Tuning an antibody against a bacterial nucleotidyltransferase

Our target is a putative bacterial nucleotidyltransferase, possibly just one domain of it. Every structure and outcome here is computed, with nothing measured in a lab.

Target sequence: MLKSREQILGLIEQNRDTLKKFGVRRLGLFGSSARGEATSNSDLDFVVDLAEKSFDAYMDLKAYLEDLFGCRVDLVLADTIKPRLRPIIQRETVYASGL

The starting antibody Fv: VH: EVQLQESGPSLVKPSQTLSLTCSVTGDSIRDGYWSWIRKFPGNKLEYMGYIDFDGDTEYHPSLKSRISITRDTSKNQHYLQLSSVTTEDTATYYCANRGLQYWGEGTLVTVSA VL: DIVLTQSPATLSVTPGDSVSLSCRASQSVSFKLHWYQQKSHESPRLLIKYASDRVSGIPSRFSGSGSGTDFTLSINSVETEDFGMYFCQQSYETPPTFGGGTKLEIK

This is the structural model for those sequences.
């Protein structure tokens, strides 16, 4: 079933203590799900501020989010966004509360 | 709310294939990870494997030669097949999501001559 | 496979007592240890995920602690509805494995 932006953010907020254990400082939803344009085949797009930026930490968090939401997750480290794209992504990003 | 229900025969003869169906309501099995777990007499739980949203599977290594997990998204069902069963495969079989938050009611399968 | 050893096997208590159930892993599972309750004729019920994170709807008298190899489920002021089996489960590596369980029973 396709989840709304509010349902996606709500599930993140319900799991904030777990996300902190994965090293998440901030987690934001962007892309089609944030704009309300998602289809049943859409990936979920998240931008993350991750305390430890190792490959293992990244893949661990990605796998956790894919299990939590039951779909493919595109996970973007905030500090890897090219400077010219940063304002565009930040304008559409909706951050989960309580992180 | 996601609900899961196991169905299939309660008695299987040794050397045959155990076949079970998990029917899912309240969510589409095209999304998520769908698992099978069994509980032996004596309260030992064993995670058997899962099928993911791409239809890819991962199995417990000790079962890999005998197990198959498949799905039919049009029926919103996923399936367990366990071949060459012995009496040691007697257990209560559960389907669940991979996070093991949503479980079926379980179905007892006895393997006996 | 990672072996999870639960102790004690049986714990007999009076309602109102506070108890601790132990789960020890044969190697580190980091924080990826989860606790389940299973009452007679019911499916397992997830109580605590990731060592200490109580699932929505689980009473606050349940709490979890530990990391690495040693984990504890605590029940503060046991209620009559709490009697049953308790299992730990690790998701650190494949295959996921369960402990042998602790039976919490009325004294």
């Amino acid at each position: 079933m396709l989840k709304s932006r509010e349902q996606i953010l709500g599930l993140i907020e319900q799991n904030r203590d777990t996300l902190k254990k994965f090293g998440v400082r901030r987690l934001g939803l962007f892309g089609s799900s944030a704009r309300g344009e998602a289809t049943s085949n859409s990936d979920l797009d998240f931008v993350v501020d991750l305390a430890e930026k190792s490959f293992d930490a990244y893949m661990d968090l990605k796998a956790y989010l894919e299990d939590l939401f039951g779909c493919r997750v595109d996970l973007v480290l905030a500090d890897t966004i090219k400077p010219r794209l940063r304002p565009i992504i930040q304008r559409e990003t909706v951050y989960a509360s309580g992180l | 709310e996601v609900q899961l229900q196991e169905s299939g025969p309660s008695l299987v003869k040794p050397s045959q294939t155990l076949s079970l169906t998990c029917s899912v309501t309240g969510d589409s099995i095209r999304d998520g990870y769908w698992s099978w777990i069994r509980k032996f007499p004596g309260n030992k739980l064993e995670y058997m494997g899962y099928i993911d949203f791409d239809g890819d599977t991962e199995y417990h290594p000790s079962l890999k030669s005998r197990i198959s997990i498949t799905r039919d998204t049009s029926k919103n069902q996923h399936y367990l097949q366990l071949s060459s069963v012995t009496t040691e495969d007697t257990a209560t079989y559960y389907c669940a999501n991979r996070g093991l938050q949503y479980w079926g009611e379980g179905t007892l399968v006895t393997v006996s001559a | 496979d990672i072996v999870l050893t639960q102790s004690p096997a049986t714990l007999s208590v009076t309602p109102g007592d506070s108890v601790s159930l132990s789960c020890r892993a044969s190697q580190s599972v980091s924080f990826k240890l989860h606790w389940y309750q299973q009452k007679s004729h019911e499916s397992p019920r997830l109580l605590i995920k990731y060592a200490s994170d109580r699932v929505s709807g689980i009473p606050s008298r349940f709490s979890g602690s530990g990391s690495g190899t040693d984990f504890t489920l605590s029940i503060n002021s046991v209620e009559t509805e709490d009697f049953g089996m308790y299992f730990c489960q690790q998701s650190y590596e494949t295959p996921p494995t369960f402990g042998g369980g602790t039976k919490l029973e009325i004294k």

H: and L: mark the antibody's heavy and light chains, and unprefixed residues belong to the target. Numbering runs sequentially along each chain instead of following an antibody scheme.

The light chain starts out against the target's helices. L:F31 and L:Y50 cover a patch made of T18, K21, F22 and Y64, while L:K32 forms a salt bridge with D60. The heavy chain meets the acidic E66 and D67 and the loop beyond them, where H:D54 pairs with R72. Each candidate is built from and compared with the incumbent, the best design so far.

1. H:Y33, in CDR-H1, rests on E66, and H:F53, in CDR-H2, rests on R72. Do H:Y33->N and H:F53->Y together improve or worsen predicted binding? Result: They worsen it greatly, and the candidate is dropped. No reliable docking emerges, so we cannot tell whether the smaller side chain, the added hydroxyl or the combination is responsible.

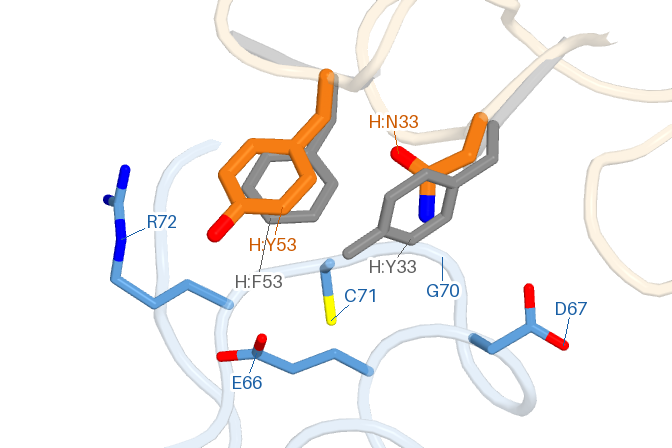
H:Y33->N and H:F53->Y overlaid on the incumbent's pose near E66 and R72, with old side chains gray, new ones orange and target residues blue. Dashes in these pictures mark polar contacts in a single prediction; the text follows the consensus of the predictions, so the two can differ.

2. H:G99, in CDR-H3, grazes D67, and L:S52, in CDR-L2, hydrogen-bonds to K21. Would H:G99->L with L:S52->N impair recognition? Result: No, predicted recognition holds about steady, and the incumbent stays. Leucine leans on D67 and asparagine keeps the bond to K21, but L:D53 loses its salt bridge to that lysine. Gains and losses may roughly cancel.

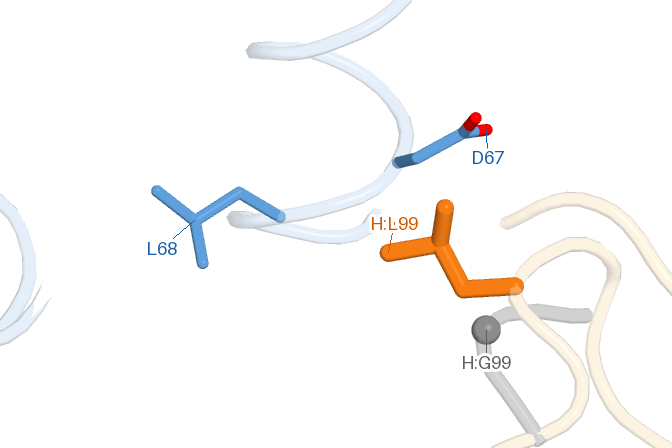
H:G99->L beside D67 and L68.

3. H:D31 brushes G70, H:Y33 lies against E66, and L:K32 pairs with D60. What would you expect from H:D31->Y, H:Y33->R and L:K32->G? Result: Expect much weaker binding, so none is kept. The complex has no dependable predicted arrangement. Glycine cannot supply the charge that matched D60, which is a plausible cost, but either heavy-chain mutation could also contribute.

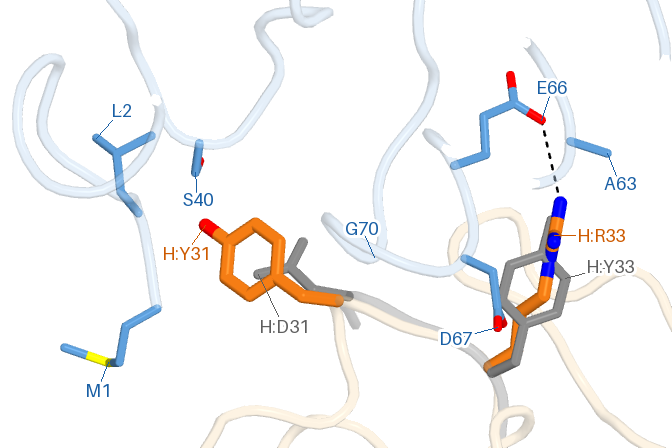
H:D31->Y and H:Y33->R near E66, D67 and G70.

4. H:G99 only just reaches D67, whereas L:Y50 sits against T18, F22 and Y64 and makes a backbone hydrogen bond with K21. How would you characterise H:G99->R plus L:Y50->S? Result: Strongly unfavourable for predicted binding, and both are discarded. The antibody's placement becomes uncertain. Serine is too small to cover the tyrosine's patch and arginine needs far more room than glycine, so either could be at fault.

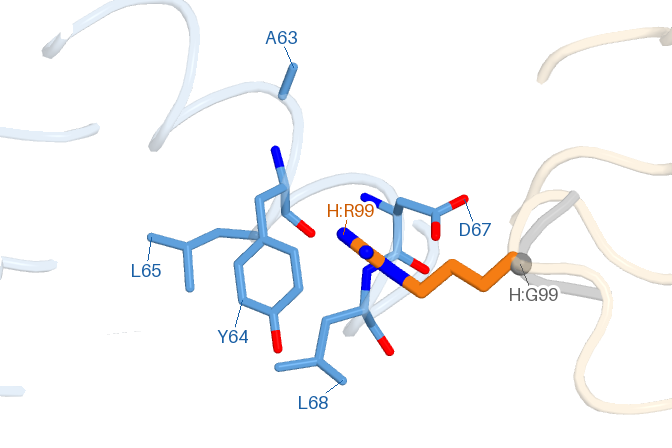
H:G99->R overlaid on the incumbent's pose near Y64, D67 and L68.

5. H:Y33 contacts E66, and L:S52 hydrogen-bonds to K21. Does combining H:Y33->S with L:S52->R help or hurt? Result: It hurts predicted binding badly, leaving the starting design in place. There is no trustworthy structure to inspect. An arginine beside the positive K21 could be repelled, though its effect cannot be separated from the loss of the tyrosine.

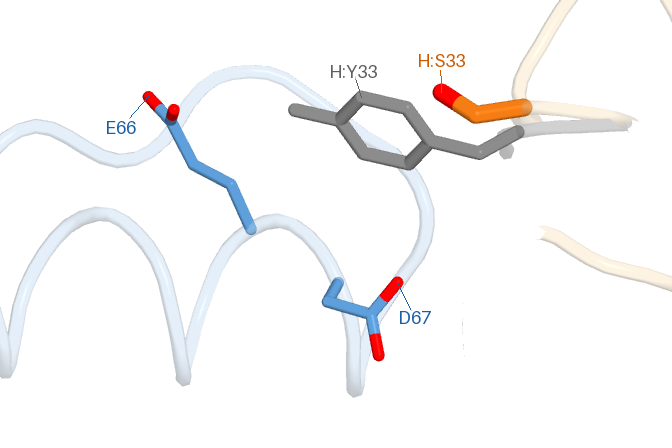
H:Y33->S overlaid on the incumbent's pose beside E66 and D67.

6. H:D31 makes glancing contact with G70, and H:F53 lies on R72. What consequence do H:D31->E and H:F53->M have? Result: Predicted binding becomes stronger, and this is the new incumbent. Methionine reaches E66 and C71 as well as R72, perhaps because a flexible chain follows this surface better than a ring. Glutamate settles against G70 with a backbone-to-backbone hydrogen bond. Together they seem to outweigh glutamate's proximity to the negative D67 and the loss of H:D27's hydrogen bond to the M1 backbone.

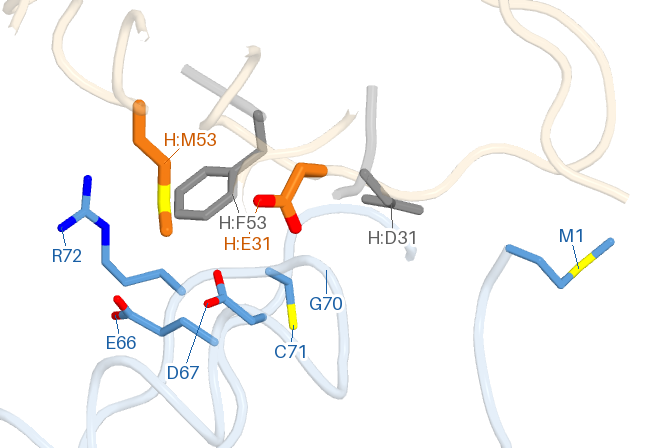
H:D31->E and H:F53->M among E66, D67, G70, C71 and R72.

7. H:E31 now holds G70 but sits near the like charge of D67, and L:S52 still bonds to K21. Do H:E31->N and L:S52->D improve or worsen matters? Result: They improve predicted binding, and both carry forward. Asparagine lies against C71, bonds to it backbone to backbone, and hydrogen-bonds to the S40 backbone. L:D52 takes over the K21 salt bridge from L:D53, which is no longer close to the negative D17. Easing repulsion on both chains is a likely explanation, although neither mutation is tested alone.

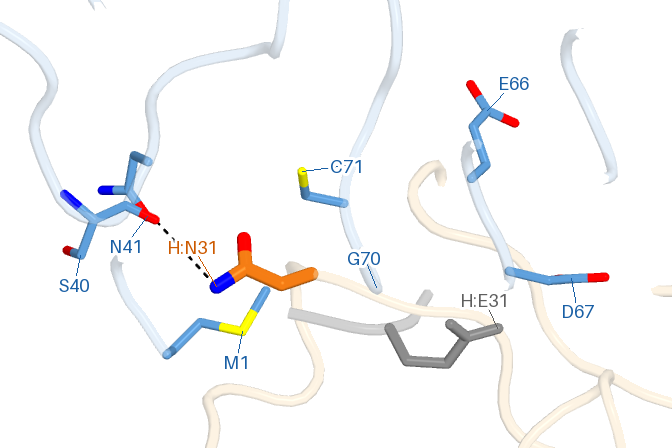
H:E31->N near S40, D67, G70 and C71.

8. H:D27 rests against M1, and L:Y50 spans T18, F22 and Y64. Is it true that H:D27->M with L:Y50->V would impair recognition? Result: True, predicted recognition is severely impaired, and the pair is rejected. No convincing complex forms. Short, branched valine probably cannot reach across the patch as tyrosine does, but the methionine's share is unknown.

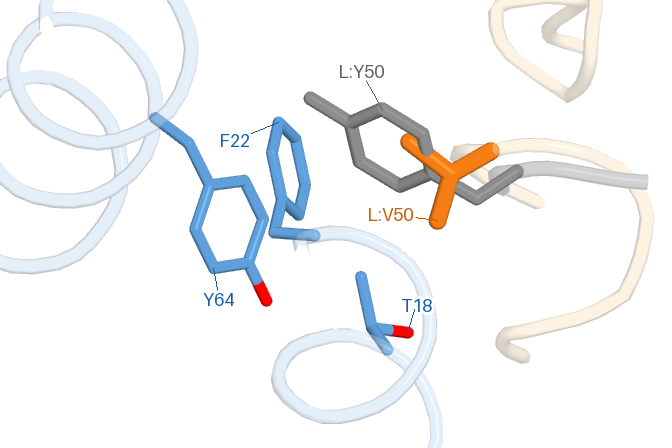
L:Y50->V with T18, F22 and Y64.

9. L:Y50 covers T18, F22 and Y64, with a backbone hydrogen bond to K21. What would you expect from L:Y50->L alone? Result: Expect far weaker binding, so tyrosine stays. Leucine retains the K21 bond and still touches F22 and Y64, but loses T18. This isolated change suggests that hydrophobicity is not enough here, and that tyrosine's reach, flat ring or hydroxyl matters.

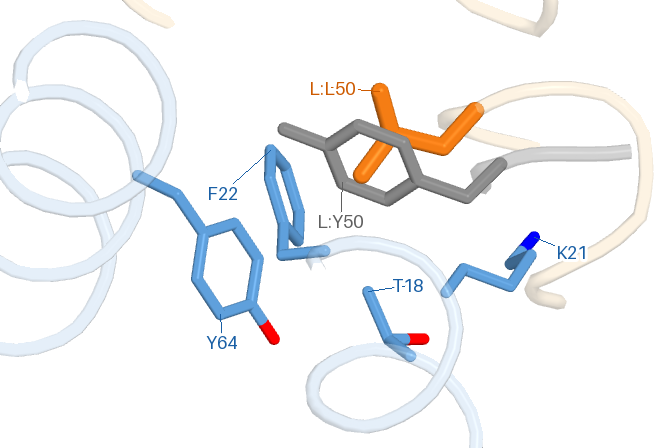
L:Y50->L with T18, K21, F22 and Y64.

10. H:D27 touches M1, L:F31 in CDR-L1 lies on K21 and F22, and L:Y50 shares F22 with it. How would you characterise H:D27->S, L:F31->E and L:Y50->R together? Result: Highly unfavourable for predicted binding, and the incumbent stands. The docking is too uncertain to read. Replacing both rings around F22 with charged groups probably suits that nonpolar surface poorly, though no single mutation can be blamed.

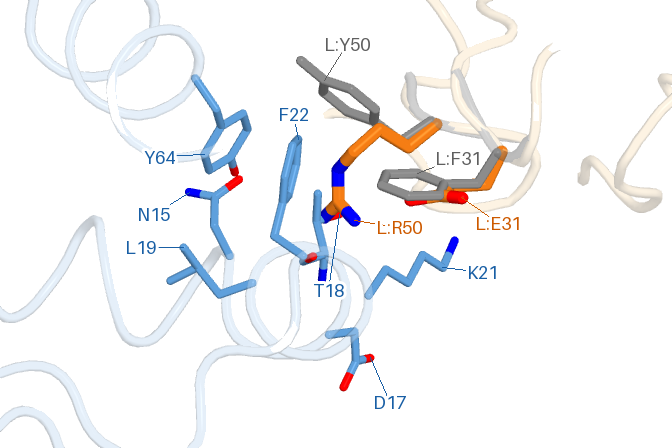
L:Y50->R and L:F31->E overlaid on the incumbent's pose around T18, K21, F22 and Y64.

11. H:R98, in CDR-H3, forms a salt bridge with D67 and hydrogen-bonds to the A63 backbone, while L:D53 hydrogen-bonds to T18. Do H:R98->K and L:D53->Y help or hurt? Result: They hurt predicted binding greatly and are set aside. No credible binding mode remains. Lysine keeps the charge but lacks arginine's broad hydrogen-bonding head, and tyrosine may be too bulky beside T18. Either could account for the loss.

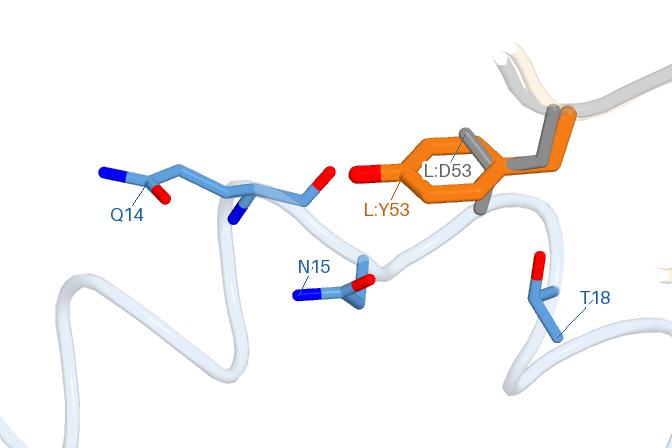
L:D53->Y overlaid on the incumbent's pose near Q14, N15 and T18.

12. In the incumbent, H:Y33 hydrogen-bonds to E66. What consequence does H:Y33->A have? Result: Predicted binding becomes stronger, and alanine is adopted. It makes no lasting target contact itself, but H:R98 gains a salt bridge with E66 and H:M53 a backbone hydrogen bond with R72, while H:N31 loses its packing on C71. Removing the ring may free E66 for a charged partner. The earlier losses with asparagine, arginine and serine here came with other mutations and a different incumbent, so they never showed that tyrosine was required.

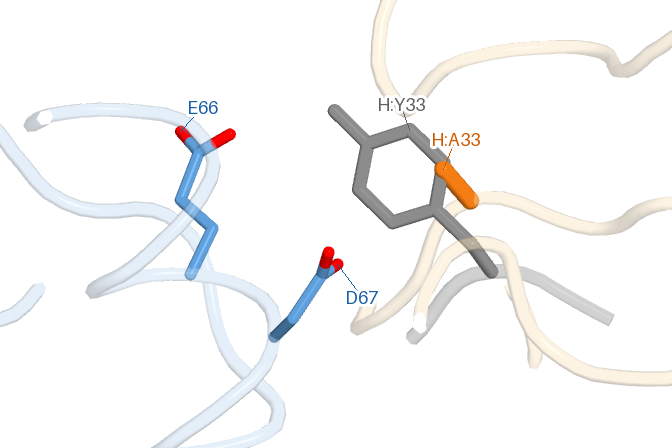
H:Y33->A beside E66 and D67.

13. H:E58, in CDR-H2, has no consistent contact with the target. Does H:E58->D improve or worsen predicted binding? Result: Neither; it looks neutral and is not kept. Aspartate preserves the charge and also stays clear of the target. The backbone bond between H:M53 and R72 disappears, which suggests that it contributes little.

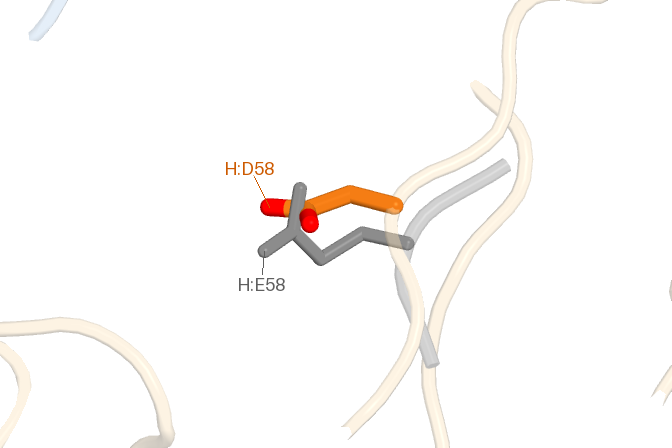
H:E58->D, with no target residue near enough to draw.

14. L:Y50 sits on T18, F22 and Y64, and L:D53 hydrogen-bonds to T18. Would L:Y50->F with L:D53->L impair recognition? Result: Yes, predicted recognition suffers heavily, and neither survives. The antibody finds no reliable position. The ring is retained, but the tyrosine hydroxyl and aspartate carboxylate are both gone, hinting that this site needs some polarity. Phenylalanine by itself remains untested.

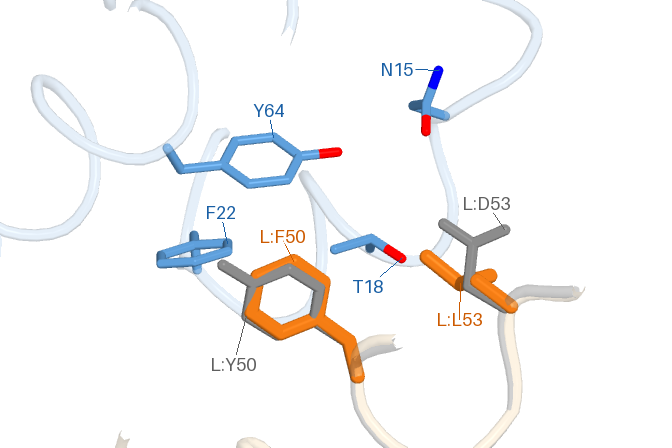
L:Y50->F and L:D53->L overlaid on the incumbent's pose near N15, T18, F22 and Y64.

15. H:G99, next to H:R98, just skims the acidic D67. What would you expect from H:G99->K? Result: Expect much weaker binding, so glycine remains. Lysine lies against D67 without forming a salt bridge. Although L:K49 gains a hydrogen bond to N15, H:R98 loses its E66 salt bridge and A63 contact, and H:M53 loses its backbone bond to R72. Since leucine was tolerated in candidate 2, the trouble may be a second positive charge disturbing H:R98 more than size alone.

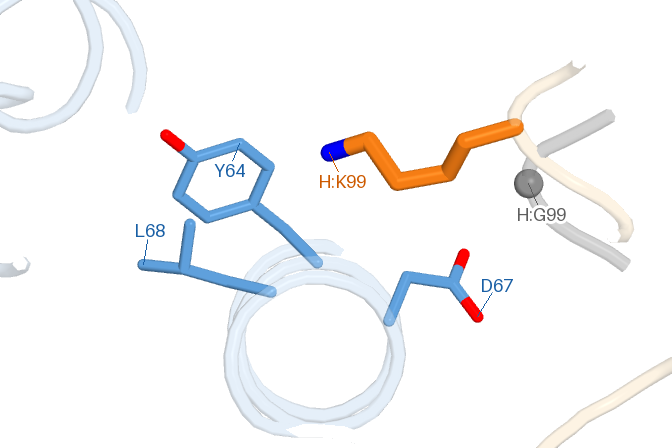
H:G99->K near Y64, D67 and L68.

16. H:G32 in CDR-H1, H:T57 in CDR-H2 and L:Y92 in CDR-L3 all lack persistent target contacts. How would you characterise H:G32->F, H:T57->P and L:Y92->S together? Result: Favourable: predicted binding improves, and all three join the incumbent. Phenylalanine settles on G70, whose lack of a side chain may let a ring approach closely. Proline and serine stay out of contact but could influence loop shape, so the credit belongs to the set.

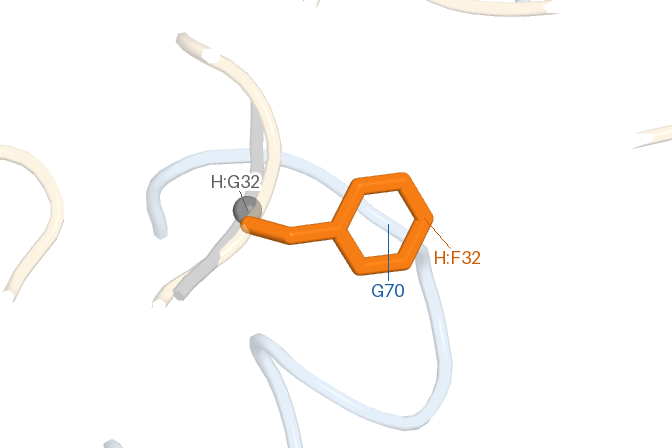
H:G32->F beside G70.

17. H:N31 bonds backbone to backbone with C71, and L:F31 rests on K21 and F22. Do H:N31->V and L:F31->W help or hurt? Result: They hurt predicted binding substantially and are dropped. Valine's backbone bonds to G70 instead, and tryptophan touches the same residues as phenylalanine. H:R30 even gains a hydrogen bond to the M1 backbone, and L:K49 one to N15. These contacts do not explain so large a loss.

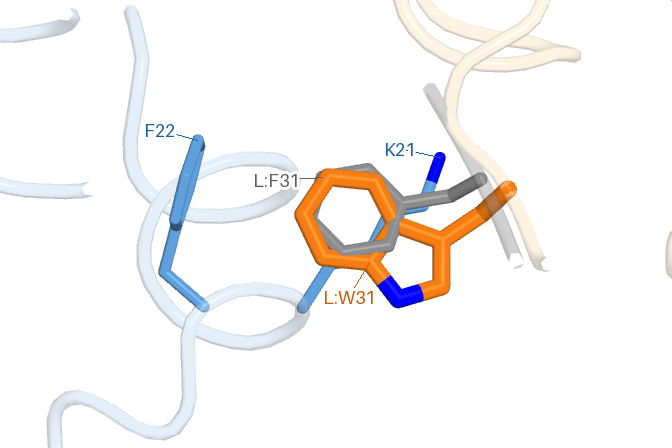
L:F31->W against K21 and F22.

The best design overall is candidate 16, predicted to bind far better than the start and with a confidently modelled interface. It carries H:D31->N, H:G32->F, H:Y33->A, H:F53->M, H:T57->P, L:S52->D and L:Y92->S.

Final sequence: VH: EVQLQESGPSLVKPSQTLSLTCSVTGDSIRNFAWSWIRKFPGNKLEYMGYIDMDGDPEYHPSLKSRISITRDTSKNQHYLQLSSVTTEDTATYYCANRGLQYWGEGTLVTVSA VL: DIVLTQSPATLSVTPGDSVSLSCRASQSVSFKLHWYQQKSHESPRLLIKYADDRVSGIPSRFSGSGSGTDFTLSINSVETEDFGMYFCQQSSETPPTFGGGTKLEIK

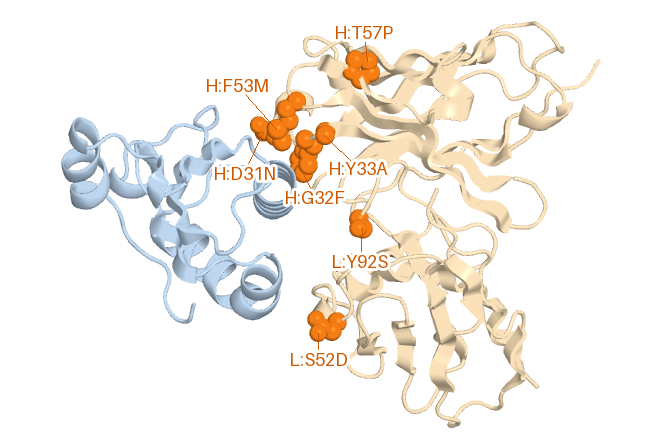
The final complex, with the target pale blue, the antibody pale orange and side chains that differ from the start as orange spheres.

So what does this target want? Over T18, F22 and Y64, the predictions favor tyrosine at L:50, with L:F31 alongside on K21 and F22. Every candidate replacing that tyrosine fares far worse, though only leucine is tested alone. Around this aromatic centre, the preferred design places matching polar partners: L:D52 for K21, L:D53 for T18 and L:K32 for D60.

At E66 and D67, the predictions favor a single well-placed arginine, H:R98, with a small alanine at H:33 apparently giving it room. Along the G70 to R72 loop, they favor neutral H:N31 making a backbone bond, aromatic H:F32, flexible H:M53 and acidic H:D54 opposite R72, although these choices are never tested one by one.

The predictions argue against shrinking L:Y50 or putting lysine at H:99 and, more tentatively, against setting like charges beside K21 or D67 or stripping polar groups from around T18. An opposite charge nearby is not automatically useful, and giving up a contact can pay when a neighbour makes a better one.